User: I have a minibinder of 89 residues aimed at protein E6. How does the starting design sit on its target?

Target: MDLPETIRDLCELLEASAESIEIPCYFCKKPLDPQDKHRFSVRDLRLTYKDGKPYGSCSRCTRQAARHERETALHTVPVTLHEIELLEGVGIDRIVLRCTNCLKPLAFTEKLAYAQGGFYAIALGNQKYRAVCRYCMRPDGQA

Starting binder: MLSPREAIEELRRIAERVDRIRGAADVEEVIRLLERLAERVGDERGRRLIEVLIRLARRFRGDLDALKYLAGFMISRAIAHFRELARRQ

Structure prediction before any mutation:
Amino acid sequence: MDLPETIRDLCELLEASAESIEIPCYFCKKPLDPQDKHRFSVRDLRLTYKDGKPYGSCSRCTRQAARHERETALHTVPVTLHEIELLEGVGIDRIVLRCTNCLKPLAFTEKLAYAQGGFYAIALGNQKYRAVCRYCMRPDGQA
Amino acid sequence: MLSPREAIEELRRIAERVDRIRGAADVEEVIRLLERLAERVGDERGRRLIEVLIRLARRFRGDLDALKYLAGFMISRAIAHFRELARRQ
């Protein structure tokens, strides 16, 4: 069944603007405001359907879910981008690496910086990989 | 051609019918009601909203939960449109 997975596709299906569509947060049930709809799309997150109703996630609940994932992971393994390429059998441009704090996919240039700098990402298992995006990088610079 | 208020009343009847959908025959009846409504609406924007409704009913006839929710949303949008038209008249 081809229920839209993104807000953009939902808007196309309904021929409606994002502002006209109420999309509740899956976690807190509050409607996403325009900034949260934008951030949900930028993070390339997928709508969840329950009883035919689309749910997204607001920025606060997204960060909380990311924290929960990190805290409940049984085993975390530091990995280089090269090691991810070997494990997944794809080049750096195809690696899906999400921010450990906000879940935003790292851009190609961010992945390249990790590879060139020799920084470690984290493998969570089940083909999930996390790093820190440039927006969530700590201001004090501590690793 | 229906007035904006008459269109609202037809949309409300269709919404009640959508709530009672149980199978394919019910979906086809809703489609038929929407097609008749679209022919009786002179407003281009209003007709377009009804056409989206028809496409949703056809596309999601195999997923009644999705159909009911999405059609309900679009019917509410169409009603809001016709309320605005009635306010201007």

Expert: This helical binder has no reliably predicted position on E6. All structures and binding effects here are computed estimates that would need checking by experiment.

User: What does L56V do in the binder?

Expert: It comes out ahead in the prediction and becomes the working design. The binder now has a well-defined placement, with the smaller valine in helix 3 just brushing target L14. So light a contact hardly explains the gain.

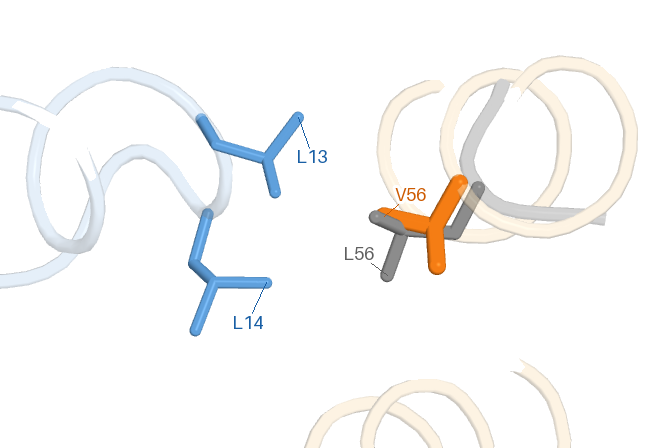
Binder replacement L56V near target L13 and L14, with the old side chain gray, the new one orange and target residues blue. The close-ups each come from a single predicted structure, whose polar contacts are dashed; a bond that most other predictions lack is treated as absent in the text.

User: And F60L+L70F+R77Q on top of that?

Expert: This variant scores below the working design. Before, loop residue F60 rests against target M1, L3 and L13. In helix 4, L70 meets target L14, while R77 hydrogen-bonds to the backbone of target L14 and E15. Afterwards the placement is uncertain, and no single replacement can be blamed.

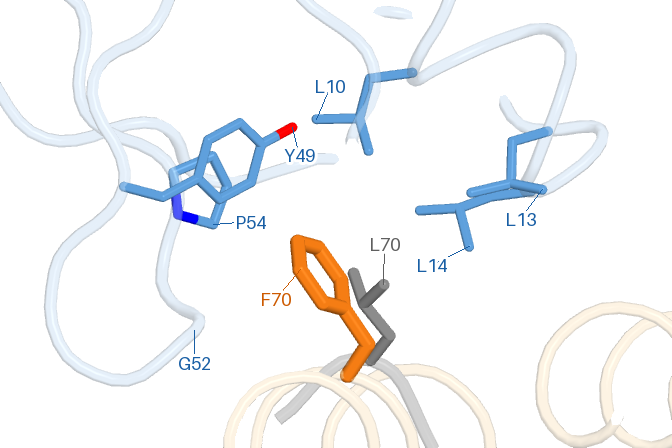
L70F, overlaid on the earlier pose, with target L10, L13, L14 and Y49.

User: What about R77H alone?

Expert: Predicted affinity falls sharply, and the binder's position becomes unclear. Besides its backbone hydrogen bonds, arginine lies against target A16. Histidine is shorter and mostly uncharged, so it probably cannot reach and satisfy the same carbonyl oxygens.

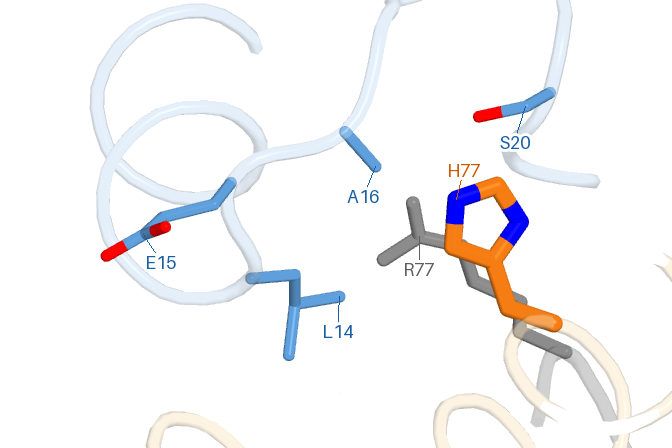
R77H beside target L14, E15, A16 and S20.

User: How does L49K fare?

Expert: It scores far below the working design, with no dependable placement. L49, in helix 3, has no lasting contact with E6, so contacts don't explain this. A charged lysine might disturb the binder's own packing.

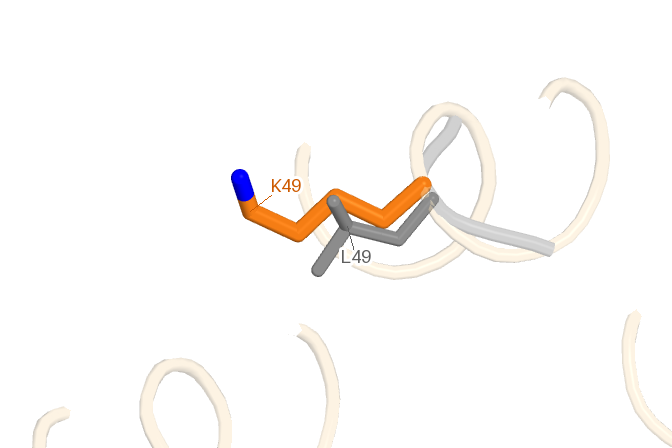
L49K, with no target residue near enough to draw.

User: What happens with F73Y?

Expert: It comes out far behind in the prediction, and the docking is unresolved. F73, in helix 4, lies against target L14, S20 and I21. Tyrosine's extra hydroxyl may be crowded or lack a hydrogen-bond partner in this largely nonpolar spot.

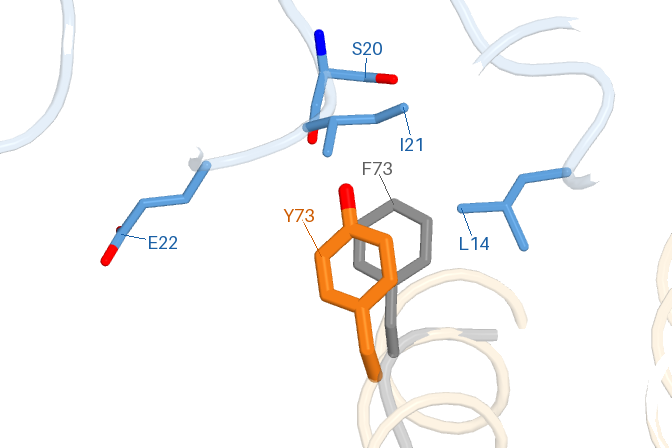
F73Y, overlaid on the earlier pose, with target L14, S20, I21 and E22.

User: And F60Y?

Expert: Predicted affinity rises, and the working design now carries L56V+F60Y. The ring keeps its contacts with target M1, L3 and L13, and the residue adds a hydrogen bond to the backbone of target D2. Tyrosine seems to suit a site offering both greasy side chains and an available backbone.

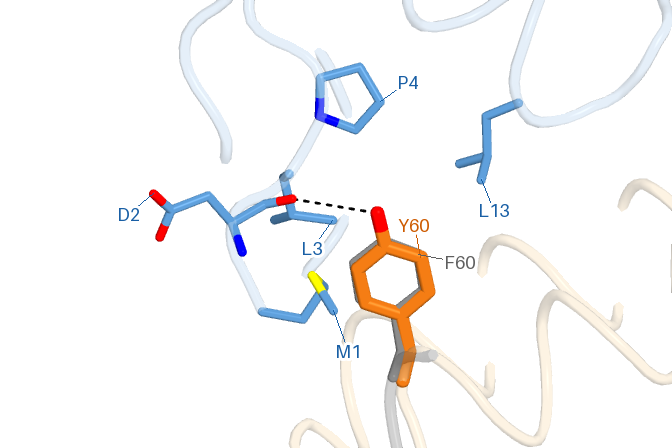
F60Y with target M1, D2, L3, P4 and L13.

User: What does Y69G do?

Expert: Predicted affinity drops steeply. Y69, in helix 4, covers target G52, K53 and P54, whereas glycine only grazes target D51 to K53. Binder F73 picks up target P54, but binder L70 loses target L14 and binder D65 leaves target D51. Removing the ring likely costs contact surface, and glycine may also loosen the helix.

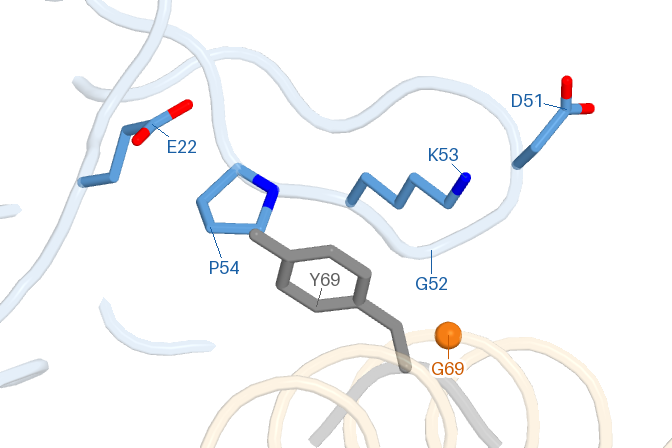
Y69G with target D51, G52, K53 and P54.

User: How does R77H do with Y60 present?

Expert: It again scores far below the working design. Arginine still bonds to the backbone of target L14 and E15, and with histidine no clear placement emerges. Y60 apparently cannot compensate.

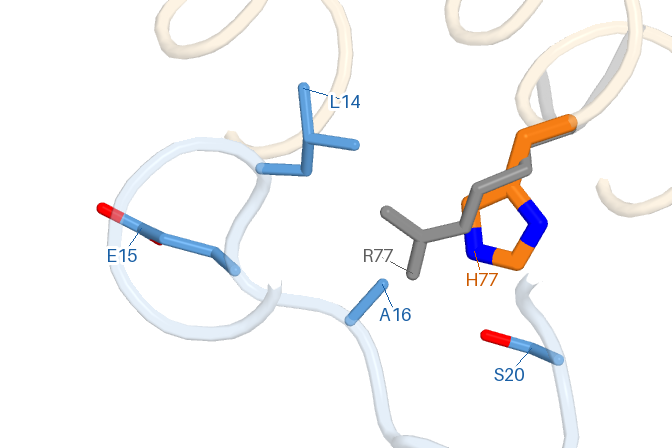
R77H near target L14, E15, A16 and S20.

User: What about L70P+M74L+R77E?

Expert: This variant comes out behind in the prediction and docks differently. Binder L70 and M74 both lie against target L14 beforehand. Now P70 meets target V77, L74 skims target L87, and E77 has no persistent contact. Proline tends to break helices and glutamate cannot donate arginine's hydrogen bonds, but their effects aren't separated here.

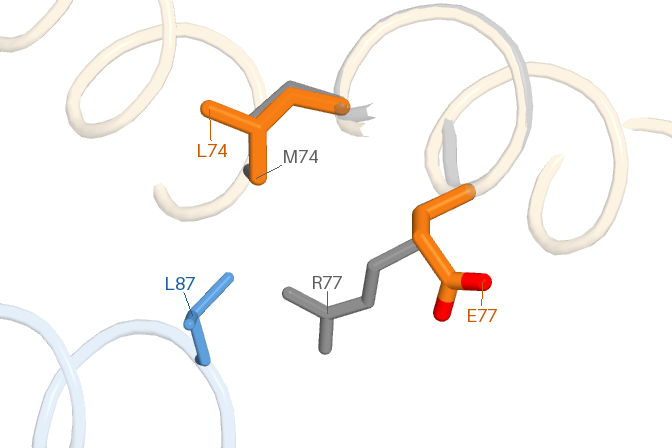
R77E and M74L with target L87, the old binder overlaid on the new pose.

User: And R48N?

Expert: Predicted affinity falls a long way, leaving the placement in doubt. R48, in helix 3, forms a salt bridge with target E15. Short, neutral asparagine cannot supply that charge pairing, which probably matters in this design.

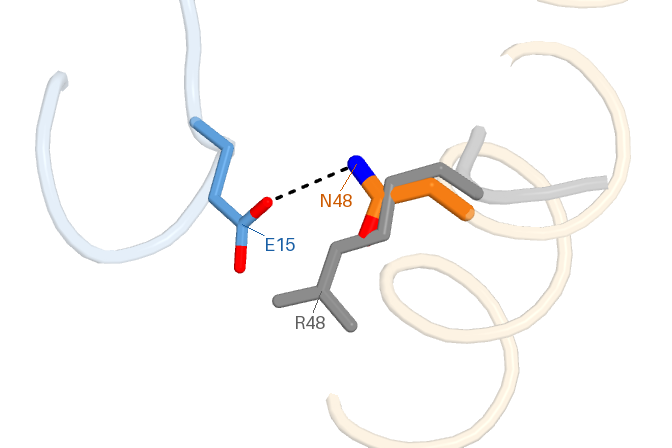
R48N beside target E15.

User: How does R55M+R59H+F73L compare?

Expert: It scores far below the working design and has no settled position. In helix 3, R55 pairs with target E15 and hydrogen-bonds to the backbone of target L13, while R59 lightly touches target M1, D2 and L13. F73 lies against target L14, A16, S20 and I21. Losing either the salt bridge or the ring could contribute.

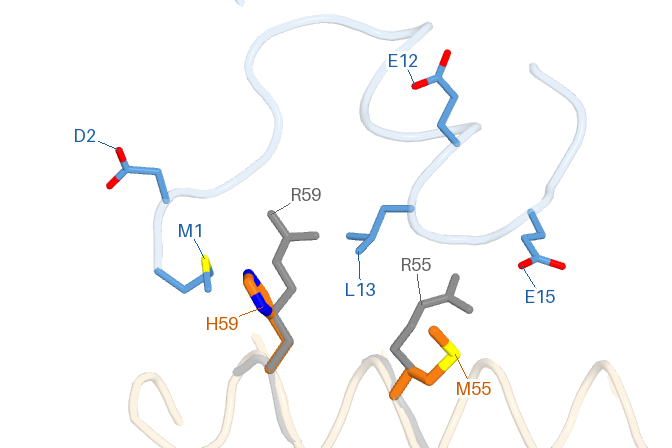
R59H and R55M, overlaid on the earlier pose, with target M1, D2, L13 and E15.

User: What about R48K+V56I+F73S?

Expert: The variant comes out far behind in the prediction, without a trustworthy placement. Lysine keeps the charge that R48 offers target E15, and isoleucine adds bulk where V56 grazes target L13 and L14. Serine discards the nonpolar ring of F73, making it a plausible but unproven cause.

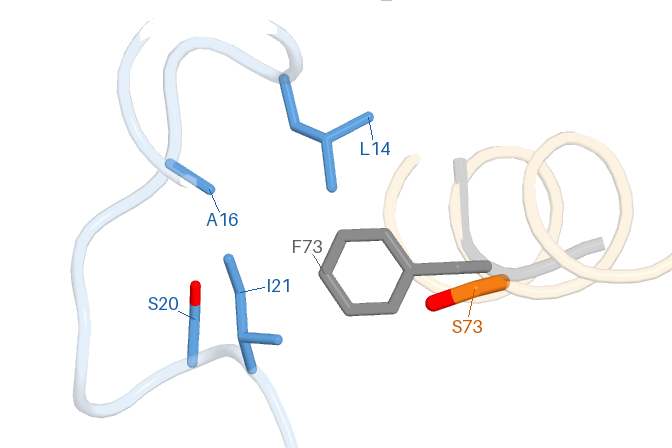
F73S, overlaid on the earlier pose, with target L14, A16, S20 and I21.

User: What does L49K do with Y60 present?

Expert: Predicted affinity again falls sharply. Neither leucine nor lysine holds a contact with E6, yet binder R77 loses its hydrogen bonds to target L14 and E15. That suggests an indirect effect, perhaps through shifted helices.

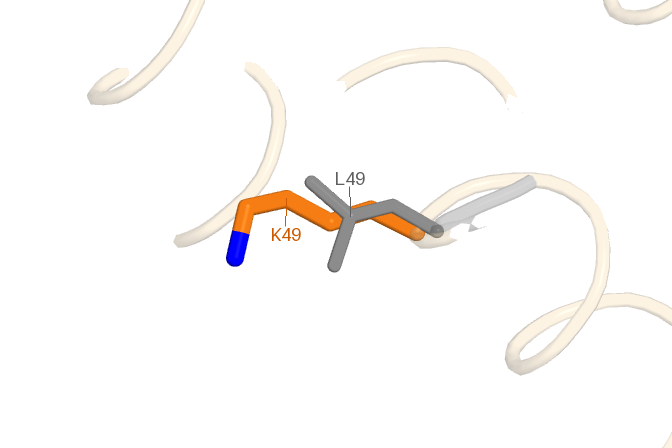
L49K, with no target residue close enough to show.

User: And V52P+D63G+L70F?

Expert: It scores far above the working design and takes its place. Where L70 reaches only target L14, F70 nestles among target L3, P4, L10, L13, L14 and Y49. Binder P52 keeps valine's contact with target E15 but not L14, and G63, in the loop, gives up a faint touch on target L3.

Binder R59 and R61 gain backbone-to-backbone hydrogen bonds with target M1, and binder A66 meets target G52. Lost are the R48 salt bridge, the R55 bond to target L13 and the Y60 contact with target M1. Filling a hydrophobic pocket with F70 is an appealing explanation, but L70F is also in an earlier losing variant, so credit belongs to the combination.

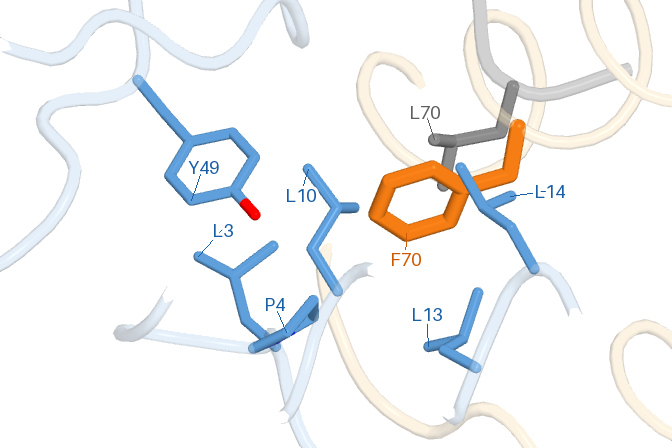
L70F with target L3, P4, L10, L13, L14 and Y49.

User: How does Y69G fare in this design?

Expert: It comes out far behind in the prediction. Glycine again only skims the target loop around G52 that tyrosine covers. Binder A66 loses target G52 and binder F70 loses target P4. New contacts from binder P52, Y60 and F73 apparently cannot make up for the ring.

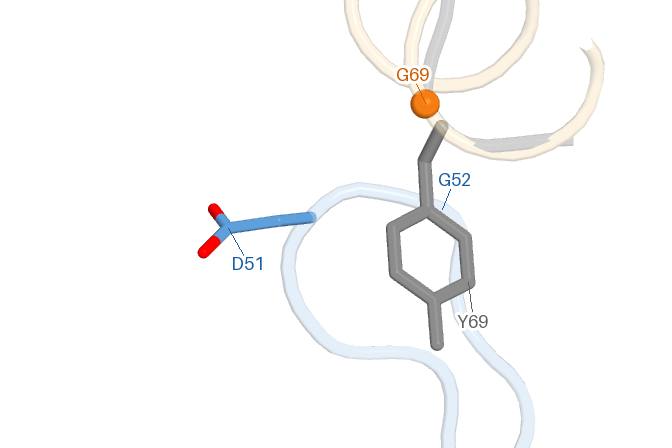
Y69G with target D51 and G52, the old binder overlaid on the new pose.

User: And R77H here?

Expert: Predicted affinity drops steeply once more, and the placement turns uncertain. Even with F70 present, the design seems to depend on arginine reaching the backbone of target L14 and E15.

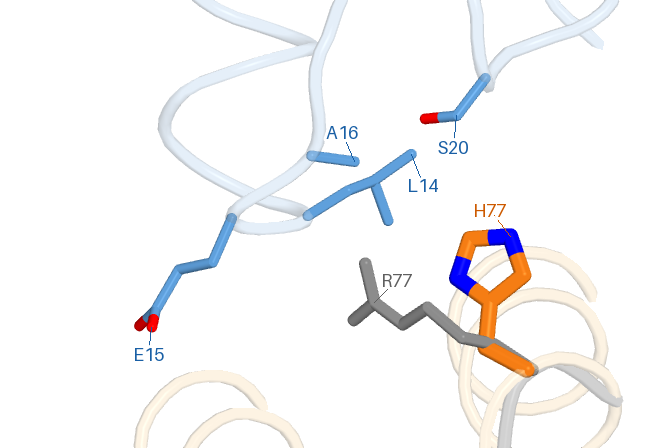
R77H, overlaid on the earlier pose, with target L14, E15, A16 and S20.

User: What about P52V+R55L+R77H?

Expert: This variant scores far below the working design, with no clear docking. It replaces the proline resting on target E15, the arginine paired with E15 and the arginine bonded to its backbone. R77H alone causes a large predicted loss, so little can be concluded about the other replacements.

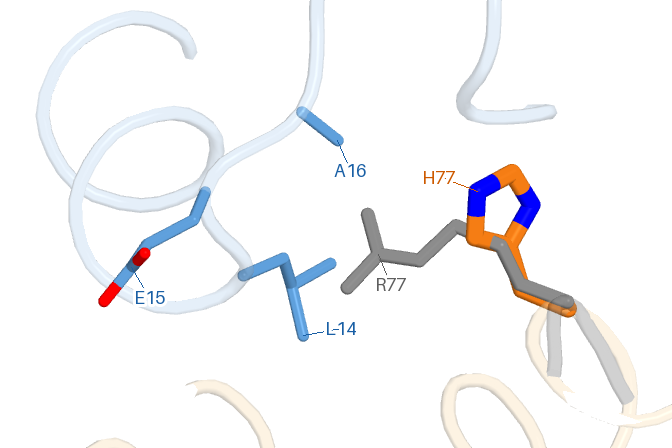
R77H, overlaid on the earlier pose, with target L14, E15 and A16.

User: What does A57L do?

Expert: Predicted affinity stays about level, and the working design keeps alanine. Neither residue at this helix 3 position engages E6 consistently, and the extra bulk appears tolerated.

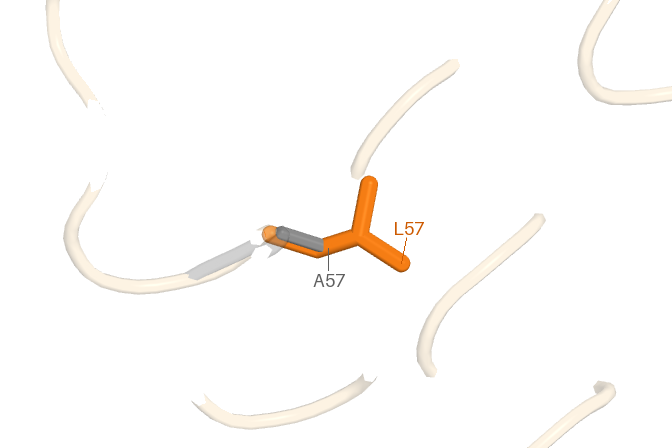
A57L, with no target residue within drawing range.

User: Which design is best overall, and what does this target want?

Expert: The best carries V52P+L56V+F60Y+D63G+L70F. It comes out far ahead of the start in the prediction, with a confidently modelled interface.

Final binder: MLSPREAIEELRRIAERVDRIRGAADVEEVIRLLERLAERVGDERGRRLIEPLIRVARRYRGGLDALKYFAGFMISRAIAHFRELARRQ

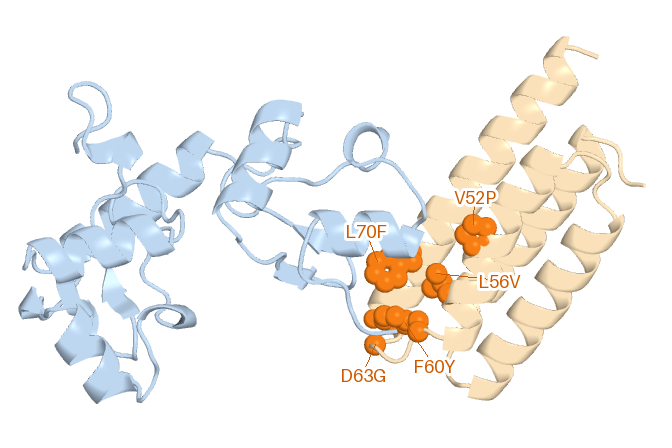
The final complex, with the target pale blue, the binder pale orange and side chains differing from the start as orange spheres.

The predictions favor a nonpolar face on helix 4. Binder F70 fills the pocket around target L10, L13 and L14, F73 covers target L14, A16 and I21, and M74 adds to the packing on target L14. Binder Y69 supplies a broad ring over target G52 to P54.

Around that core, they favor a long hydrogen-bond donor, arginine, at binder 77 for the backbone of target L14 and E15, with binder R55 pairing with E15's charge. Valine is preferred to leucine at binder 56, and tyrosine to phenylalanine at 60, where the neighboring backbone holds target M1. P52 and G63 are supported only together with F70.

In the binder, the predictions argue against histidine at 77, glycine at 69, tyrosine at 73 and lysine at 49, even though that position makes no lasting contact with E6. Asparagine at 48 is also disfavored, at least while R48 pairs with target E15.